# Fitting a helical minibinder to a DUF1947 domain-containing protein

The site on this target, a DUF1947 domain-containing protein from the Asgard group, mixes hydrophobic side chains with charged and polar ones. A binder has to cover the greasy parts while leaving the polar groups a partner or access to water.

Target sequence: MEIRQRHALRKSAVQKLKKELEQVLSTTKPSLFENRVELIKTDEGELYAINKVVIAFKLDDHLLPSLRALNDELVTLPKVTVDMGAVPYVTNGADIMAPGIQAIDMGVETGTIVTVVDERFGKSLAVGRMLYDRTEVLKMEHGKAVKNLHYVNDDIWNLEL

Starting minibinder, 92 residues: SLEEALEALAELEEFLLELIEGASDDQIENYYNVAIWYLEDAVGNPKNREEIIELFEDDEGEEVVEELFEELEKLYEFFKEQLRRFRRRRRR

Folding the sequences together gives this model.
């Protein structure tokens, strides 16, 4: 991933970014978007950073939070909890299979953006999209349940600013 | 509690050793990166270590926790060294 452009956003653009991102977030740390926000254009897409930490990125014209922001507790998403055996697969980019899912937050529907967390230590391993709602996933004995969109050790995670 | 904290740290060590043991050559770099990341929250931030130690009110509890952190720090440095060695071999 190569940085091609980098510049600070004006306050109006930051407010637009905040409103768009809050459509998928559960919570946001107070005053997060009062900081200077940089737009970073790369050969793989657009990223947004605060204090040299990527906090959000665009995927197919949708704005998603980064795992750095989630693990630093700057923002939250609804959670899908997976067994520890899934950790190596999820952090290698695999989609989340229904048998590996231990729990799903209430109210999660098809298309909801979620964070995939490990069952023991609670670390956010991936940002994903629900392929089915909570009730259906919990009944599934096999198959893909969550599409992996961003994972620990992907190009976004590894970008140094 | 002290018991819960010690259990969590011991479980972390066991999980990470099993993770690396199970890795194929194609996956080993990624698995080292994940293992290092898990350890950084536990041992890479001295403030977190101090906060956990302060939860224990006696000298015996504090000493046990400090020894466990020292073991985890050794594991952290070991994984970082293994990752550096792997990257050197691959780049040649």
């Amino acid at each position: 991933m190569e940085i091609r452009q980098r510049h600070a956003l004006r306050k109006s653009a930051v407010q637009k970014l905040k409103k768009e991102l809050e459509q998928v977030l559960s919570t946001t740390k107070p005053s997060l978007f009062e900081n200077r926000v940089e737009l970073i254009k790369t050969d793989e897409g657009e990223l947004y950073a605060i204090n040299k930490v990527v906090i959000a990125f665009k995927l197919d014209d949708h704005l998603l939070p980064s795992l750095r922001a989630l693990n630093d507790e700057l923002v939250t998403l609804p959670k899908v909890t997976v067994d520890m055996g899934a950790v190596p697969y999820v952090t290698n980019g695999a989609d989340i299979m229904a048998p590996g899912i231990q729990a799903i937050d209430m109210g999660v529907e098809t298309g909801t953006i979620v964070t995939v967390v490990d069952e023991r230590f609670g670390k956010s391993l991936a940002v994903g999209r629900m392929l089915y709602d909570r009730t259906e996933v919990l009944k599934m004995e096999h198959g893909k349940a969550v599409k992996n969109l961003h994972y620990v050790n992907d190009d976004i995670w590894n970008l140094e600013l | 509690s002290l018991e819960e904290a010690l259990e969590a740290l011991a479980e972390l060590e066991e999980f990470l050793l099993e993770l690396i043991e199970g890795a194929s050559d194609d996956q080993i770099e990624n698995y080292y990166n994940v293992a290092i990341w898990y350890l950084e929250d536990a041992v890479g931030n001295p403030k977190n270590r101090e906060e956990i130690i302060e939860l224990f009110e006696d000298d015996e509890g504090e000493e046990v926790v400090e020894e466990l952190f020292e073991e985890l720090e050794k594991l952290y440095e070991f994984f970082k060294e293994q990752l550096r060695r792997f990257r050197r071999r691959r780049r040649r």

Every structure and effect on binding described here is computed, not measured in a laboratory.

On helix 1 of the binder, Glu11, Leu12, Phe15 and Leu19 meet target Arg120, Phe121, Met84, Val87 and Pro88. Helix 2 contributes Asn30, Tyr31, Val34, Trp37, Tyr38 and Asp41. Each round modifies the template, meaning the best design so far. Residues belong to the binder unless marked as the target's.

## Round 1: glutamine in place of Glu7

Per the model, glutamine in place of Glu7 probably does not alter affinity. The glutamate, on helix 1, has no lasting contact, and the glutamine only grazes target Arg120, so this charge seems to matter little. The template stays.

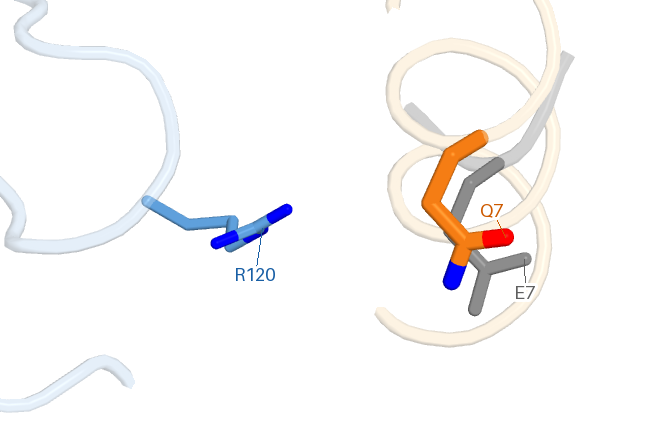
Glutamine (orange) in place of Glu7 (gray), with target Arg120 (blue). These views use one predicted model apiece and draw its polar contacts as dashes; the discussion ignores those that don't recur across predictions.

## Round 2: valine in place of Tyr31

The variant with valine in place of Tyr31 is predicted to bind more strongly. The tyrosine, on helix 2, rests against target Pro88, which valine hardly reaches, and Phe15 gains contact with target Phe121. A smaller side chain may let the helices settle better against the site. Val31 is carried forward.

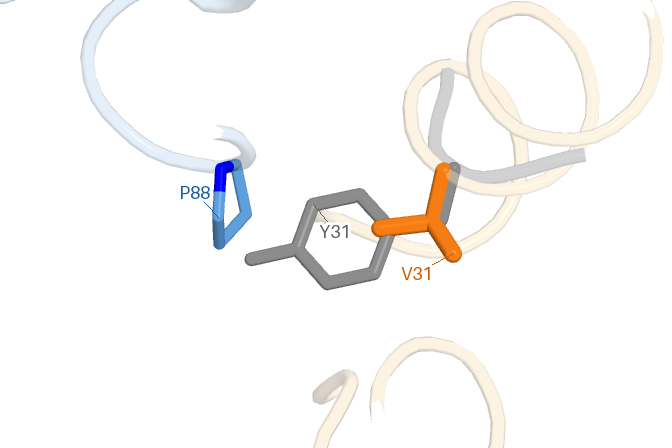
Valine in place of Tyr31, with target Pro88.

## Round 3: leucine in place of Ala8

Leucine in place of Ala8 seems to leave predicted affinity intact. Alanine on helix 1 only brushes target Phe121, whereas leucine packs against it. The added hydrophobic contact brings no evident benefit, and the template keeps alanine.

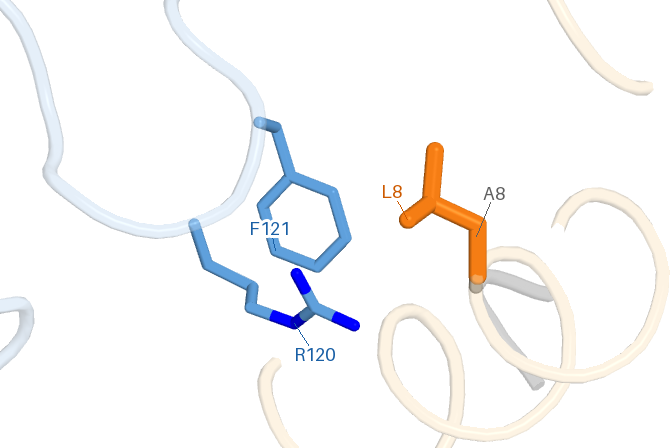
Leucine in place of Ala8, with target Arg120 and Phe121.

## Round 4: aspartate in place of Glu11, phenylalanine in place of Trp37, serine in place of Asn45

These three substitutions merit a look because together they do not move predicted binding. Phe37 keeps the tryptophan's contacts with target Asn71, Lys123, Leu125, Val152 and Trp157, suggesting that a smaller aromatic ring can serve. Asp11 lies against target Arg120 and Phe121 but lacks the glutamate's salt bridge to that arginine. Loop position 45 stays off the interface.

Elsewhere, Asn30 trades a hydrogen bond to target Asn153 for one to the backbone of target Pro88, and Phe15 leaves target Phe121. None of the three is kept.

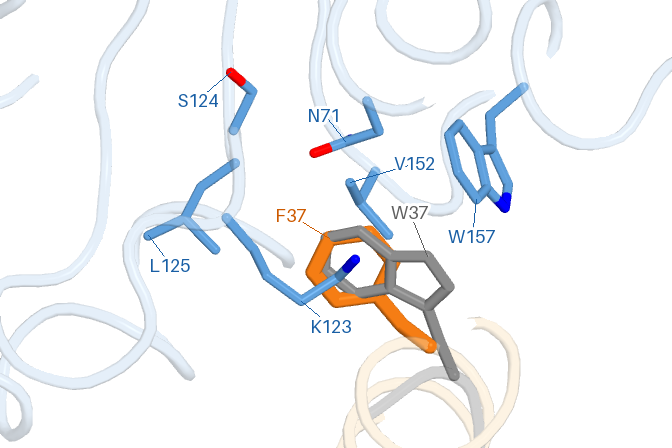
Phenylalanine in place of Trp37, with target Asn71, Lys123, Ser124, Leu125, Val152 and Trp157.

## Round 5: aspartate in place of Leu12

Computed against the template, aspartate in place of Leu12 is strongly negative for binding. The leucine, on helix 1, sits against target Phe121, while the variant cannot be placed reliably on the target. A carboxylate is costly to strip of water and probably a poor partner for that ring. Leu12 stays.

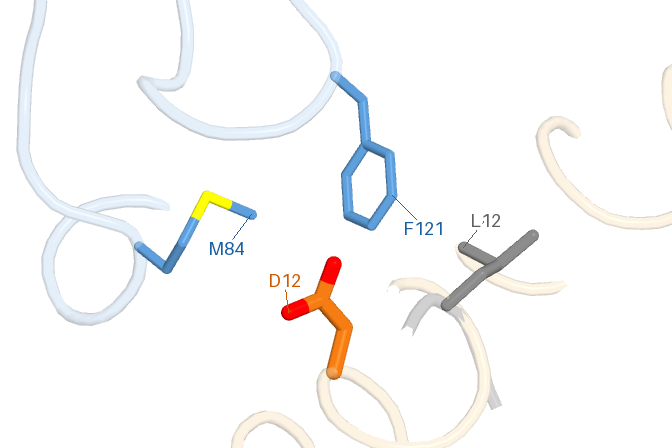
Aspartate in place of Leu12, laid onto the template's pose, with target Met84 and Phe121.

## Round 6: isoleucine in place of Val31, tyrosine in place of Val34, leucine in place of Asp41

If these three helix 2 substitutions are made, the binder is expected to bind far worse. In the template, Val31 skims target Pro88, Val34 rests on target Thr91, and Asp41 forms a salt bridge with target Lys123. The variant has no trustworthy bound arrangement. Tyrosine may crowd the interface and leucine cannot pair with a charge, but their effects cannot be separated. The template stands.

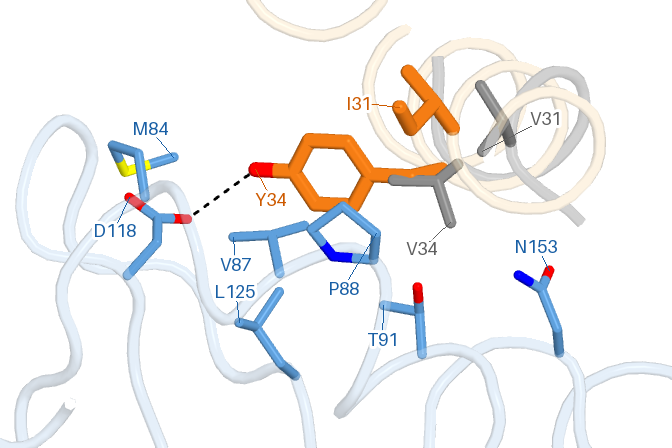
Tyrosine in place of Val34 and isoleucine in place of Val31, with target residues including Val87, Pro88, Thr91 and Asn153.

## Round 7: lysine in place of Asn33, aspartate in place of Glu70

Per the model, this pair probably boosts affinity. Asn33 on helix 2 scarcely reaches target Asn153, whereas the longer lysine lies against it, although the Asn30 backbone loses its hydrogen bond to that residue. Position 70 on helix 4 has no lasting target contact in either form. Lysine is the likelier cause but is not tested alone. Both join the template.

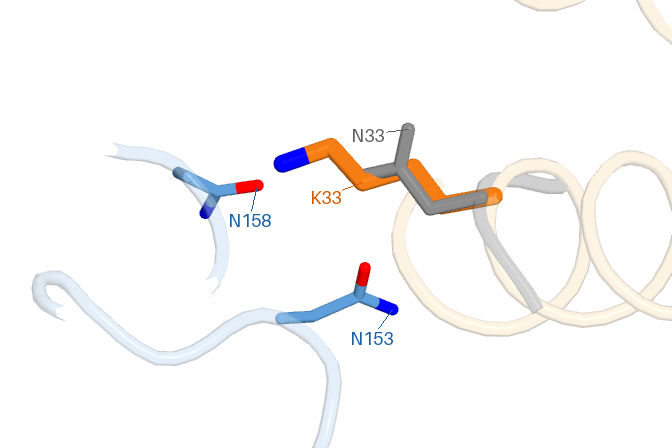
Lysine in place of Asn33, with target Asn153 and Asn158.

## Round 8: threonine in place of Val34

The variant with threonine in place of Val34 is predicted to bind more strongly. Valine simply rests on target Thr91. Threonine is similar in size, but its hydroxyl allows hydrogen bonds to target Thr91 and Asn153, which plausibly explains the gain.

Nearby, Asn30 now bonds to target Asn92, and its backbone takes over from its side chain in bonding to target Asn153. Trp37 loses contact with target Leu125. Thr34 is carried forward.

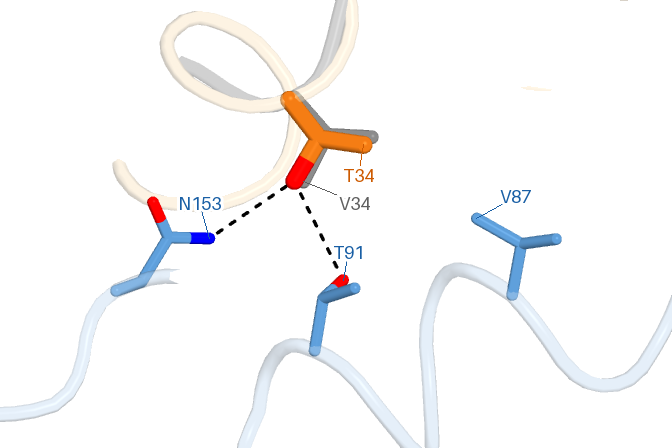
Threonine in place of Val34, with target Val87, Thr91 and Asn153.

## Round 9: aspartate in place of Glu11, arginine in place of Glu18, glycine in place of Asp58

Together these substitutions seem to enhance predicted affinity. The shorter Asp11 this time preserves both the packing and the salt bridge with target Arg120. Position 18 on helix 1 and loop position 58 have no stable target contact before or after, while Tyr38 gains contact with target Leu125. The contacts do not reveal which substitution helps. All three enter the template.

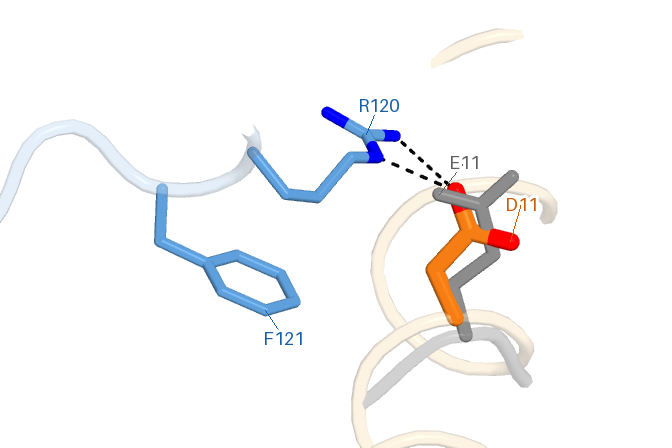
Aspartate in place of Glu11, with target Arg120 and Phe121.

## Round 10: leucine in place of Ala8, glutamine in place of Lys74

This pair is of interest because it does not shift predicted binding. Leucine again packs against target Phe121, where alanine only brushes target Arg120 and Phe121. Position 74 on helix 4 remains off the interface. Phe15 gains target Phe121 as Tyr38 loses target Leu125. Extra bulk at position 8 again appears unnecessary, and the template stays.

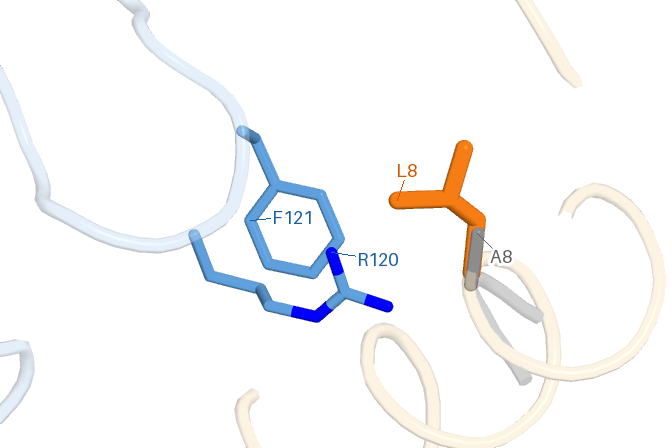
Leucine in place of Ala8, with target Arg120 and Phe121.

## Round 11: isoleucine in place of Leu17, leucine in place of Thr34

Computed against the template, this pair is negative for binding. Leu34 touches target Thr91 but cannot make threonine's hydrogen bonds to target Thr91 and Asn153. Asn30 also loses its bond to target Asn92, and Tyr38 leaves target Leu125. Position 17 on helix 1 holds no target contact either way, so the missing hydroxyl is the likelier cause. Neither is kept.

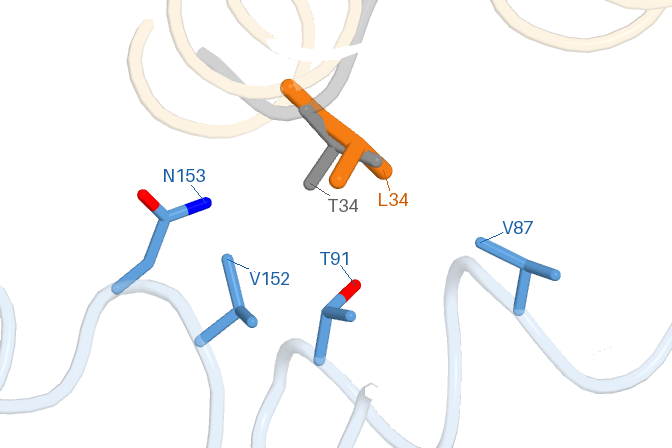
Leucine in place of Thr34, with target Val87, Thr91, Val152 and Asn153.

## Round 12: aspartate in place of Phe78

With aspartate in place of Phe78, the binder is expected to bind far worse. Neither residue on helix 4 engages the target, yet Asp11, Leu12 and Phe15 lose their packing against target Arg120, Phe121 and Val87, respectively. New contacts appear from Ala5 to target Phe121, and from Gln27 and Asn30 to target Asn92. Phe78 may support the binder's core, where a charge could displace helix 1. Phe78 stays.

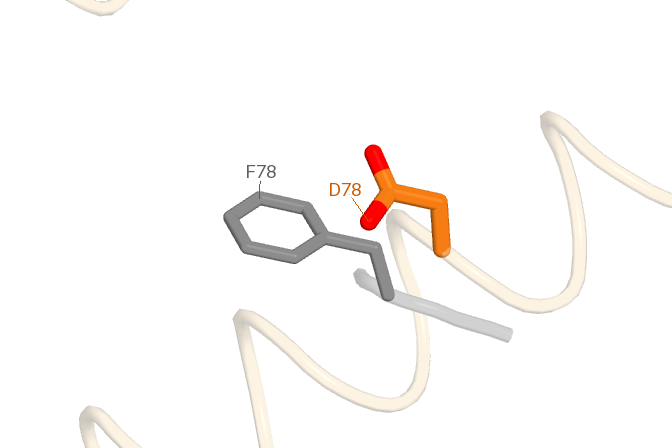
Aspartate in place of Phe78, with no target residue near enough to draw.

## Round 13: glutamine in place of Glu7, alanine in place of Glu14, leucine in place of Thr34

Per the model, this combination probably lowers affinity. On helix 1, position 7 grazes target Arg120 in both forms, and position 14 stays clear of the target. Leu34 again exchanges hydrogen bonds for simple packing against target Thr91, and Tyr38 loses target Leu125. The resemblance to round 11 implicates leucine without isolating it. The template is unchanged.

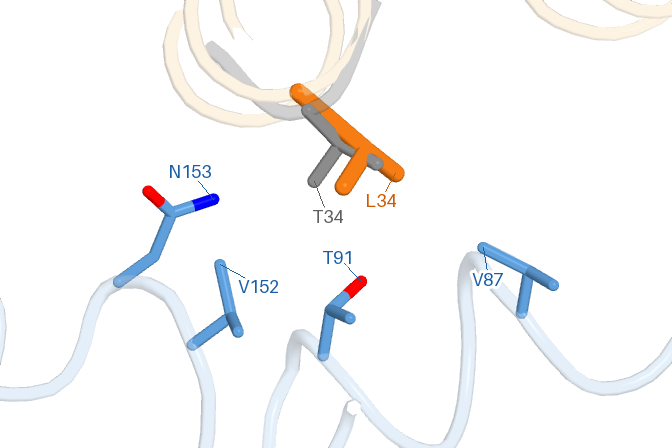
Leucine in place of Thr34, with target Val87, Thr91, Val152 and Asn153.

## Round 14: arginine in place of Val31, glycine in place of Gln82

This double variant is predicted to bind much less strongly. Arginine presses against target Pro88, which valine only skims, and Tyr38 loses target Leu125. Position 82 has no lasting target contact, but flexible glycine could weaken helix 4. Either substitution may contribute, and neither is kept.

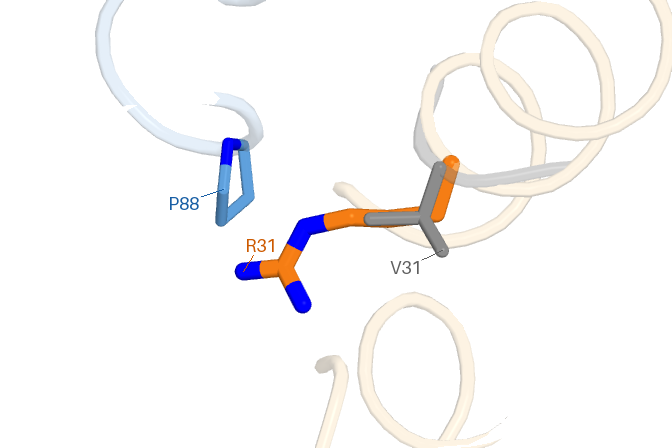
Arginine in place of Val31, with target Pro88.

## Round 15: threonine in place of Asn45

Threonine in place of Asn45 seems to diminish predicted affinity sharply. Neither loop residue engages the target. Tyr38 loses target Leu125, but it does so harmlessly in round 10, so the contacts do not explain the result. Since serine is tolerated in round 4's combination, the loop may need a shape that disfavors threonine's branching near the backbone. Asn45 stays.

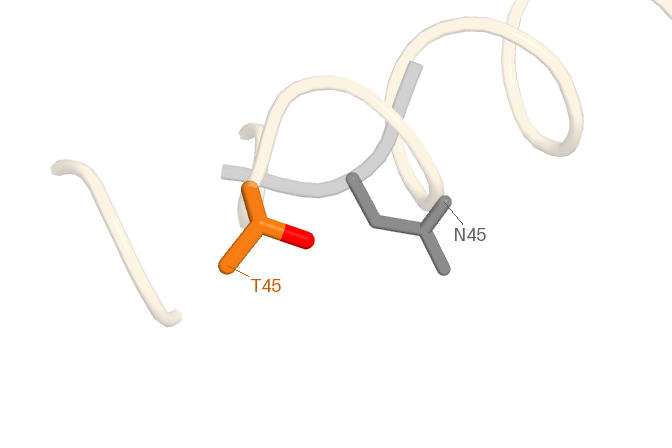
Threonine in place of Asn45, with no target residue near enough to draw.

## Round 16: valine in place of Leu16, leucine in place of Thr34, aspartate in place of Phe78

This trio merits a look because it severely impairs predicted binding. In the template, Thr34 bonds to target Thr91 and Asn153, while Leu16 on helix 1 and Phe78 lie off the interface. No dependable complex emerges for the variant. Asp78 is very damaging alone in round 12 and may suffice here, leaving the effect of Val16 unknown. The template stands.

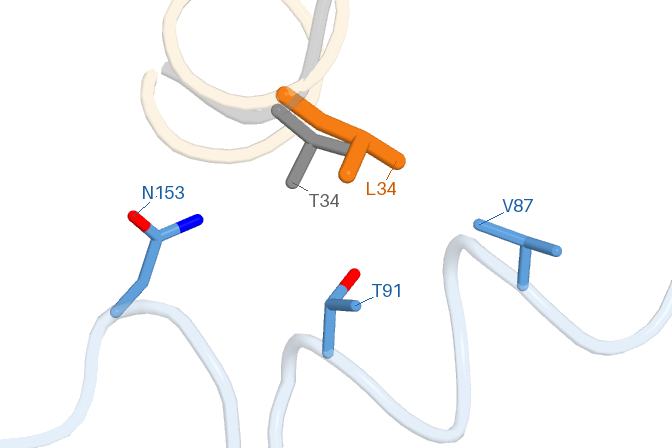
Leucine in place of Thr34, with target Val87, Thr91 and Asn153.

## Round 17: arginine in place of Val31

Computed against the template, arginine in place of Val31 is negative for binding. Arginine again makes fuller contact with target Pro88 than valine does, and Tyr38 loses target Leu125. Both tyrosine and arginine fare worse than valine, suggesting that bulk is unwelcome here. The larger drop in round 14 implies an additional cost from Gly82. Val31 stays.

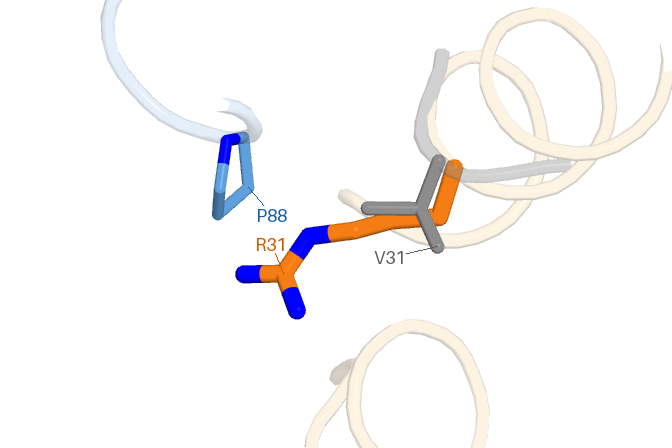
Arginine in place of Val31, with target Pro88.

## What this target wants from a binder

The best design is the template from round 9, predicted to bind far better than the start, with a confidently modelled interface. It carries Asp11, Arg18, Val31, Lys33, Thr34, Gly58 and Asp70.

Final sequence: SLEEALEALADLEEFLLRLIEGASDDQIENVYKTAIWYLEDAVGNPKNREEIIELFEGDEGEEVVEELFDELEKLYEFFKEQLRRFRRRRRR

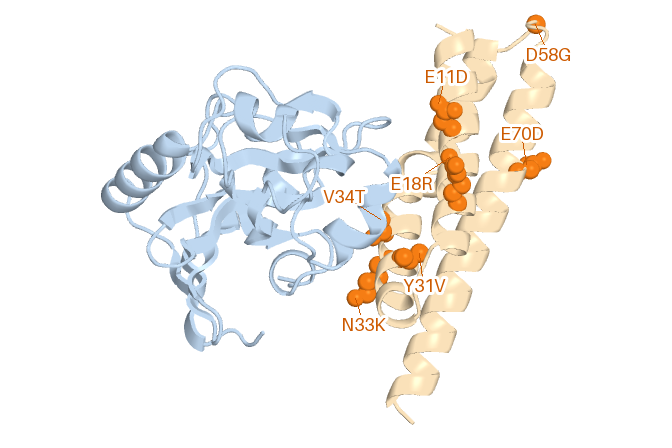
The final complex, with the target pale blue, the binder pale orange and side chains that differ from the start as orange spheres.

On helix 1, the predictions favor an acidic residue at 11 for target Arg120, followed by a hydrophobic face: Leu12 against target Phe121, Phe15 against target Met84 and Val87, and Leu19 against target Pro88.

On helix 2, they favor compact valine at 31 and threonine at 34, which bonds to target Thr91 and Asn153. Asn30 bonds to target Asn92 and Asn153, and Lys33 lies against the latter. An aromatic ring at 37 covers target Asn71, Lys123, Val152 and Trp157. Tyr38 bonds to target Asp118 amid broad packing, and Asp41 pairs with target Lys123. The roles of Phe15, Leu19, Asn30 and Tyr38 rest on modelled contacts alone, since they are never varied.

The predictions disfavor aspartate at 12, large side chains at 31 and, probably, bulky replacements for Thr34, while added packing at 8 brings no clear gain. Away from the interface, they argue against aspartate at 78, threonine at 45 and probably glycine at 82, each of which may disturb the fold that holds the binding helices in place.